The target was a STAS/SEC14 domain-containing protein from Chondromyces.

Target sequence: MFLIKVDRIRALVLCTLWGRIELDEMRRFDTEFGDALTCLQGRNIRINADFRGLKPVAPQIAEILRRRQEHALDCGATKIAEVADSEVLSLQLTRIARESGADRITRRFPTDLAARVWLLDDQA

Starting minibinder: DNIKVIAGVDYYLLGLELNYDTDLFSVEIRSMGGRVGTVYYTQEELERMFTYTEYEDEENPSSFLMRLKEEFQ

A model of the two together, with the target as the first chain:
Amino acid sequence: MFLIKVDRIRALVLCTLWGRIELDEMRRFDTEFGDALTCLQGRNIRINADFRGLKPVAPQIAEILRRRQEHALDCGATKIAEVADSEVLSLQLTRIARESGADRITRRFPTDLAARVWLLDDQA
Amino acid sequence: DNIKVIAGVDYYLLGLELNYDTDLFSVEIRSMGGRVGTVYYTQEELERMFTYTEYEDEENPSSFLMRLKEEFQ
């Protein structure tokens, strides 16, 4: 399951993924997330990805995440906050971020509050 | 290959791939002595039976060591 929200004022993409994501649903996420990034390209894009309750993913799903992290970097993303509650999923996410190069702008948080504070800190 | 995980021993975590048909992870590991092998565990086993330690070096940021807990020997 997924949900994507776009805050055009702040150039903020908020996505939530949970449960076991199959390839057909992930292809819909891929389209919507890609459209959001393209819509905001060139701005100071920041991404909040809430993965609490997300089951670990198969390789084909992980590849979609990797490609969209590369796409986010190309569109001008400067911060990615990930919220995660699974140790195994966090291991997968660390590998994906390393493979995309997004590890340089990504931080993972156990809580939504900690992620929000870091993500919205503009000029500290 | 045919690597046996020994409790209390650190292994480099090289790969972690979920197979949706079996619900098993293929876990590629390397021993400190350089042997590489693949072991298979469920998500529940990986979370319950192992600990993970992140280590940093300039060549391999965000790398992990995997260790089987002593009680599961």
């Amino acid at each position: 399951m997924f949900l994507i929200k776009v805050d055009r004022i702040r150039a903020l993409v908020l996505c939530t993924l949970w449960g076991r994501i199959e390839l057909d649903e992930m292809r819909r996420f891929d389209t919507e997330f890609g459209d959001a990034l393209t819509c905001l390209q060139g701005r100071n894009i920041r991404i909040n990805a809430d993965f609490r309750g997300l089951k670990p993913v198969a390789p084909q799903i992980a590849e979609i995440l990797r490609r969209r992290q590369e796409h986010a970097l190309d569109c001008g993303a400067t911060k990615i906050a990930e919220v995660a509650d699974s140790e195994v999923l966090s291991l997968q996410l660390t590998r994906i971020a390393r493979e995309s190069g997004a590890d340089r702008i990504t931080r993972r948080f156990p809580t939504d509050l900690a992620a929000r504070v870091w993500l919205l800190d503009d000029q500290a | 290959d045919n690597i046996k995980v020994i409790a209390g021993v650190d292994y480099y975590l090289l790969g972690l791939e979920l197979n949706y048909d079996t619900d098993l992870f293929s876990v590629e590991i390397r021993s400190m002595g350089g042997r590489v092998g693949t072991v298979y565990y469920t998500q529940e086993e990986l979370e319950r039976m192992f600990t993970y330690t992140e280590y940093e070096d300039e060549e391999n940021p965000s790398s992990f060591l995997m260790r089987l807990k002593e009680e599961f020997q």

Every structure and binding outcome here was computed, and none was measured.

## Mutant 1: Y52F

Y52F removed a hydroxyl from strand 4 of the starting binder, which had no reliable placement on the target. In silico, it raised affinity, and the mutant became the template for further mutations. F52 rested against target L91, suggesting that a purely nonpolar ring suited this spot.

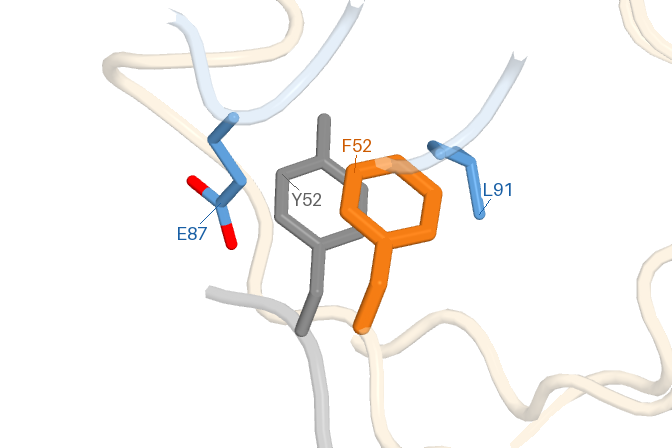
Y52F beside target E87 and L91, with the old side chain gray, the new one orange and target residues blue. Throughout, dashed lines are the polar contacts of just the one model drawn; the text goes by what most predictions agree on, which may be fewer bonds.

## Mutant 2: L18M/N60E

Binder L18, in strand 1, touched target P56 and V57, while loop residue N60 had no stable contact. The prediction flagged a large affinity loss, and the template stayed. No dependable pose remained. Flexible methionine may have fitted less snugly than leucine, though N60E could also have contributed.

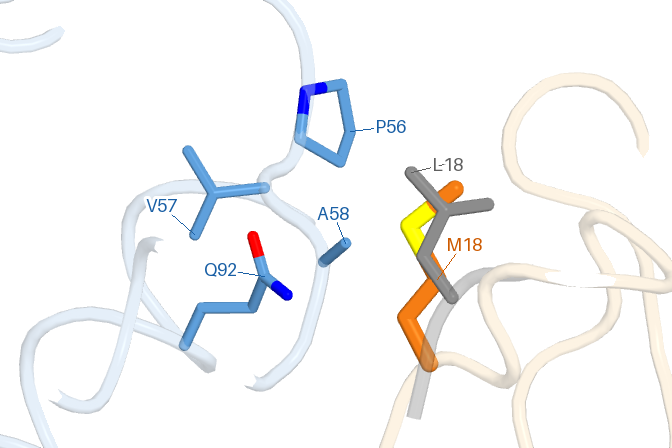
L18M beside target P56, V57, A58 and Q92.

## Mutant 3: L14I/M32K

The backbone of binder L14, in strand 1, hydrogen-bonded to target R95; loop residue M32 had no lasting partner. Predicted binding got better, and both mutations were kept. I14 retained the bond and K32 stayed unengaged. New hydrogen bonds, from the binder's L13 backbone to target R95 and from S63 to target R98, suggested an indirect benefit.

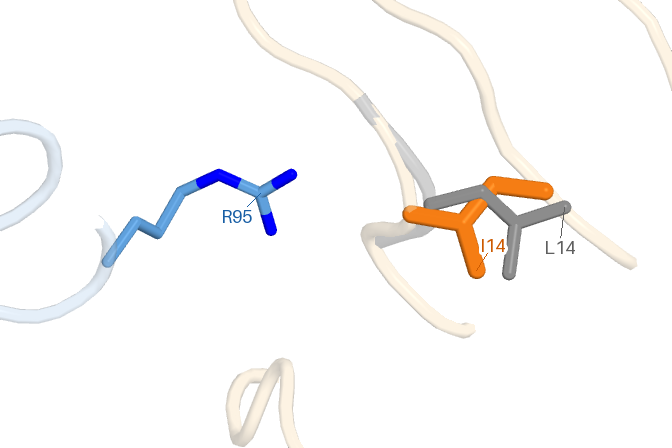
L14I beside target R95.

## Mutant 4: E17D/S63L

Binder E17, in strand 1, lay against target P59, and S63, in strand 5, touched and hydrogen-bonded to target R98. Set against the template, the mutant was computed to bind better and replaced it. Both residues kept their packing, but the hydrogen bond disappeared, so the contacts did not explain the gain.

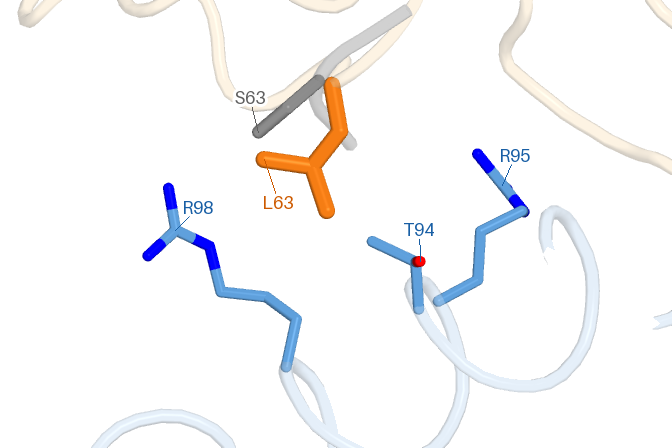
S63L beside target T94, R95 and R98.

## Mutant 5: F25M/F52K

Binder F25, in strand 2, contacted target P56 and V88, while F52 covered target L91. After these mutations, modelled affinity was far lower, and both were dropped. The binder lost its defined placement, plausibly because a charged lysine now faced a nonpolar patch, although F52K was not tested alone.

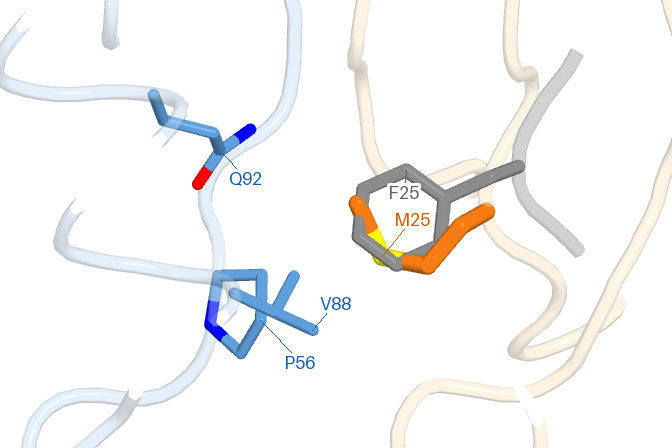
F25M beside target P56, V88 and Q92.

## Mutant 6: L18N/D23N/Q43N

Binder L18 touched target P56 and V57, and D23, in strand 2, formed a salt bridge with target R20. Q43, in helix 1, met target P56 and V88 and hydrogen-bonded to S86. In silico, affinity fell sharply, so the template stood. No convincing complex emerged. A polar replacement for leucine, a lost charge and a shorter amide could each have contributed.

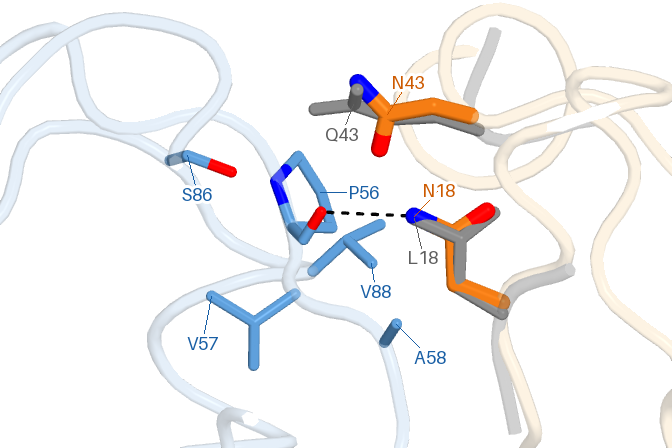
L18N/Q43N beside target P56, V57, A58, S86 and V88.

## Mutant 7: I14L/L63P

Binder I14 bonded through its backbone to target R95, and L63 leaned on target R98. The pair was flagged for a predicted affinity loss and set aside. L14 only grazed R95, while P63 still reached R98. Proline, which lacks a backbone NH, may have disturbed strand 5.

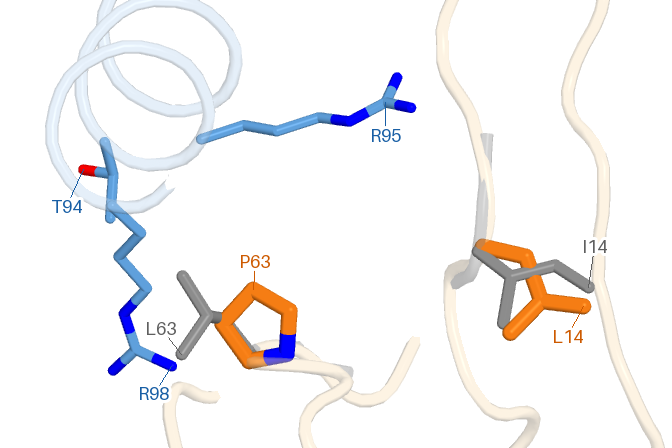
I14L/L63P beside target T94, R95 and R98.

## Mutant 8: L18P/Y20F

Binder L18 sat on target P56 and V57. Loop residue Y20 touched target R20, E22, V57 and A58, hydrogen-bonding to R20 and the backbones of I21 and A58. Predicted binding got much worse, and neither mutation was kept. With no trustworthy pose to inspect, proline's disruption of strand 1 seemed a likely cause, though the missing hydroxyl could have mattered.

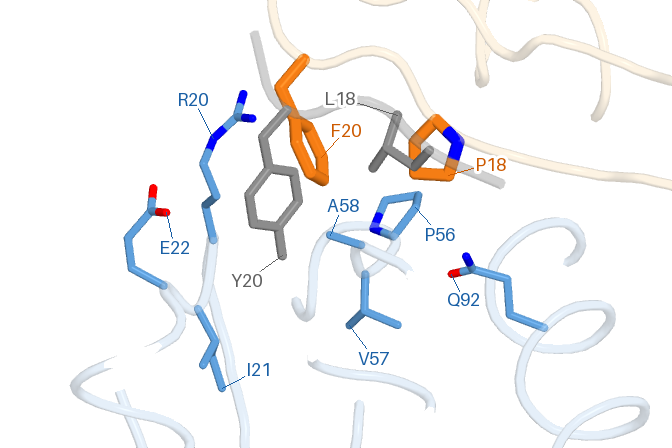
L18P/Y20F beside target R20, I21, E22, P56, V57 and A58.

## Mutant 9: E47D/F64D

Binder E47, in helix 1, touched target V88 and hydrogen-bonded to its backbone and to S86. F64, in strand 5, covered target L91 and T94. Compared with the template, computed binding was far worse, and the mutant was discarded.

D47 kept its contacts and added a bond to target E87's backbone. D64 still touched L91 but left T94, forming salt bridges with target R95 and R98. Binder Q43 and L63 lost packing on target V88 and R98, respectively. The new charge pairs probably could not replace the aromatic ring.

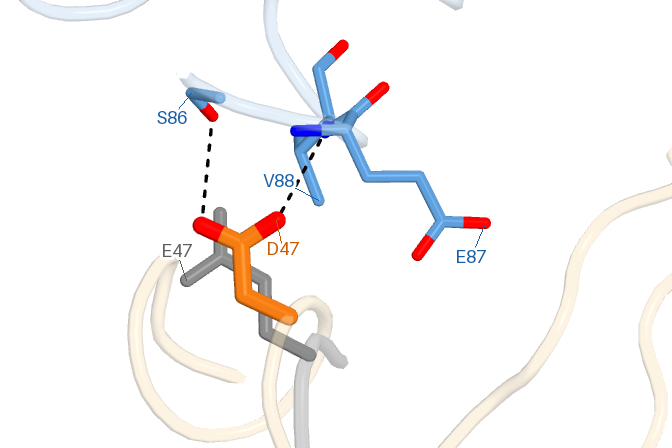
E47D beside target S86, E87 and V88.

## Mutant 10: L46I/E47M/L63F

In helix 1, binder L46 brushed target V88 and E47 bonded to target S86 and V88; binder L63 met target R98. After the mutations, predicted affinity was much lower, leaving the template unchanged. The binder could not be placed reliably. Methionine's inability to reproduce glutamate's hydrogen bonds was one possible cause.

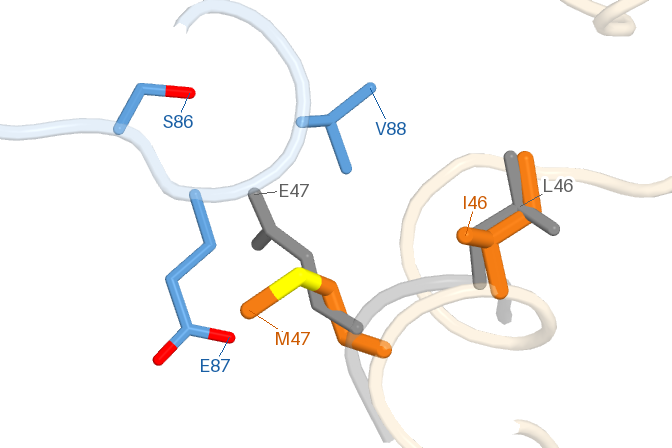
L46I/E47M beside target S86, E87 and V88.

## Mutant 11: S62P

Binder S62 sat in a loop without a consistent target contact. In silico, S62P left affinity about the same and was not adopted. P62 reached target R98, apparently adding little, and the loop seemed to tolerate its rigidity.

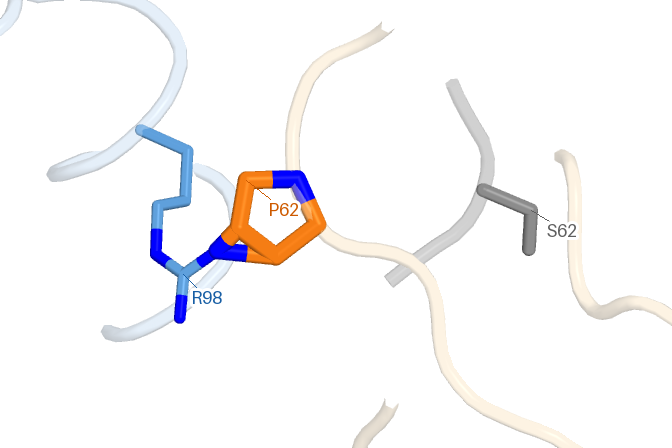
S62P beside target R98, with the old binder laid onto the new pose.

## Mutant 12: N19D/F25L/S31D

Binder F25 touched target P56 and V88, whereas N19 and S31, in strands 1 and 2, had no regular partners. Modelled binding improved, making this the template.

L25 preserved the packing, and neither aspartate engaged the target. Binder L16 now touched target Q92 and bonded through its backbone to Q92 and R95. Binder L13 and I14 released R95, and Y20 left target E22. This rearrangement may have helped, but no single mutation could be credited.

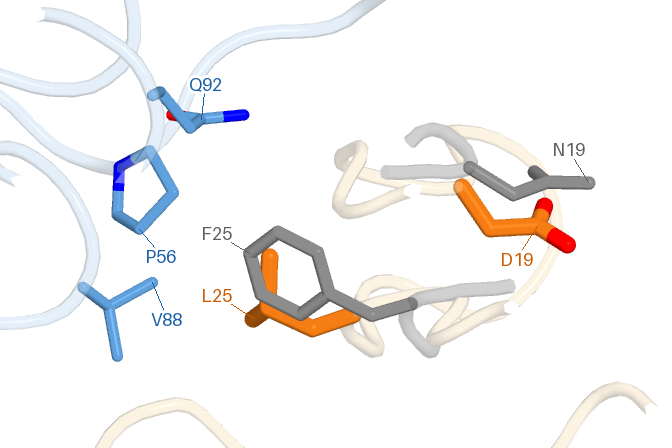
N19D/F25L with target P56, V88 and Q92.

## Mutant 13: L46F/E47Q

Binder L46 rested on target V88, and E47 hydrogen-bonded to target S86 and the E87 and V88 backbones. Against the template, predicted binding was worse, so the pair was dropped. F46 only skimmed target V88 and L91, and Q47 kept its packing without the bonds, suggesting that a carboxylate suited this helix start better. Target R95 also traded binder L16 and D17 for I14.

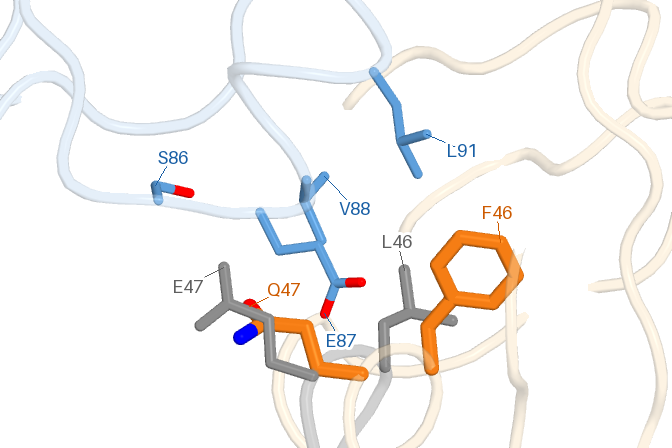
L46F/E47Q beside target S86, E87, V88 and L91.

## Mutant 14: D17E/L18F/Q43E

Binder D17 touched target P59 and formed a salt bridge with R95. L18 met target V57 and A58, pairing backbones with V57, while Q43 contacted target P56, S86 and V88. Afterward, computed affinity was lower, and the template remained.

E43 kept its contacts, but E17 lost the salt bridge, and F18 touched P56 and V57 without the backbone bond. Target R95 switched from binder L16 to I14, and binder L25 left P56. The larger side chains may have displaced strand 1.

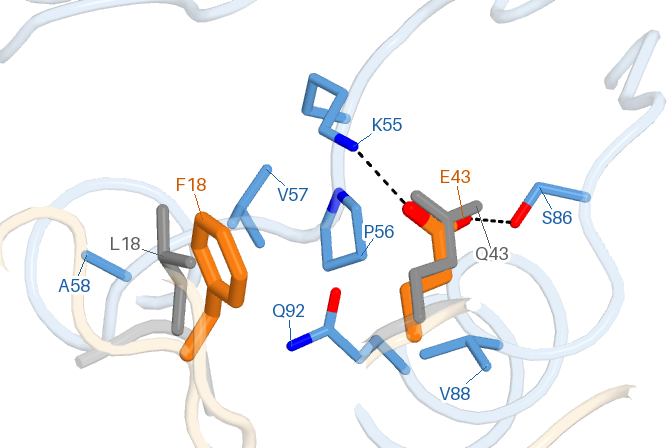
L18F/Q43E beside target P56, V57, A58, S86 and V88.

## Mutant 15: K4E/V9K/L63A

Binder loop residues K4 and V9 had no persistent contacts, while L63 touched target R98. In silico, affinity was essentially unaltered, and the template was retained. None of the new residues engaged the target, suggesting that leucine's contact with R98 was dispensable.

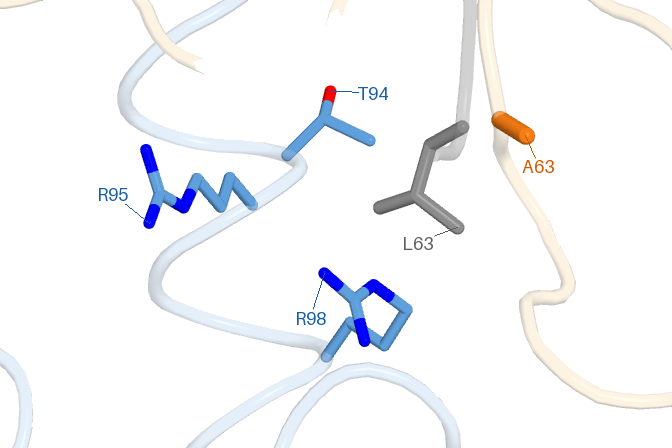
L63A beside target T94, R95 and R98.

## Mutant 16: I14L/L25V

Binder I14 by now lacked a stable contact, and L25 lay against target P56 and V88. The prediction flagged an affinity gain, and both mutations were carried forward.

L14 and V25 only brushed target R95 and V88, respectively. Binder L13 gained packing on target L91, as did Y20 on target V57, and D17 hydrogen-bonded to target Q92. These gains perhaps outweighed the loss of binder D23's bridge to R20 and E47's bonds to the target backbone.

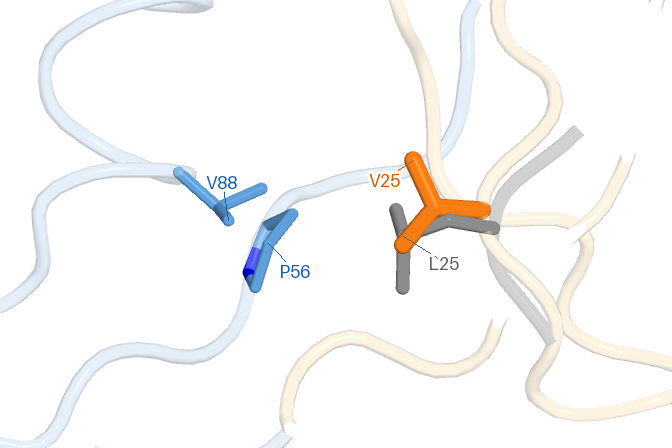
L25V beside target P56 and V88.

## Mutant 17: Y20L

Binder Y20 touched target R20, I21, V57, A58 and I61, hydrogen-bonding to R20 and I21. With Y20L, predicted binding stayed about where it was, and the template was kept. L20 touched only A58, and binder L18 left target P56. Binder D23 regained its bridge to target R20, possibly compensating.

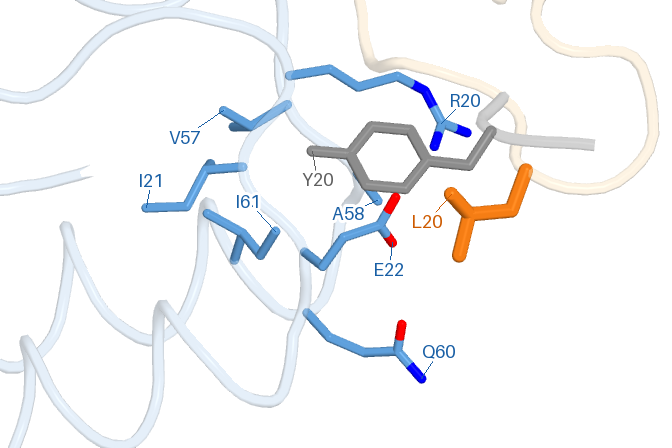
Y20L beside target R20, I21, V57, A58 and I61.

## What the target wanted

Mutant 16 was the best overall, with a confidently modelled interface and far better predicted binding than the start. It carried E17D/N19D/F25V/S31D/M32K/Y52F/S63L.

Final sequence: DNIKVIAGVDYYLLGLDLDYDTDLVSVEIRDKGGRVGTVYYTQEELERMFTFTEYEDEENPSLFLMRLKEEFQ

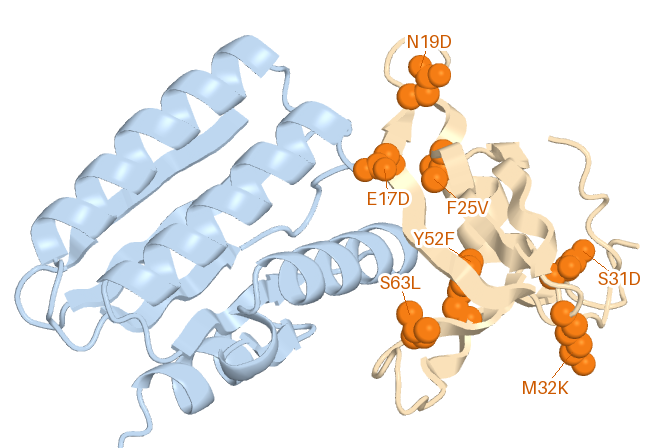
The final complex, with the target pale blue, the binder pale orange and side chains that differ from the start as orange spheres.

The predictions favored nonpolar cover for target V88 and L91, supplied by binder L13, L16, L46, F52 and F64, and leucine at binder position 18 against target P56 and V57. Around these patches, they favored polar partners: D17 for target Q92 and R95, and Q43 and an acidic residue 47 for target S86. The backbone of strand 1 added bonds to target V57, Q92 and R95. Binder position 20 accepted tyrosine or leucine, while 25 and 63 tolerated smaller aliphatic residues.

The predictions disfavored replacing binder L18, putting charge at 52 or 64, neutralizing E47 and placing proline in strands. Each of those mutations came with others, so these cautions remained inferences.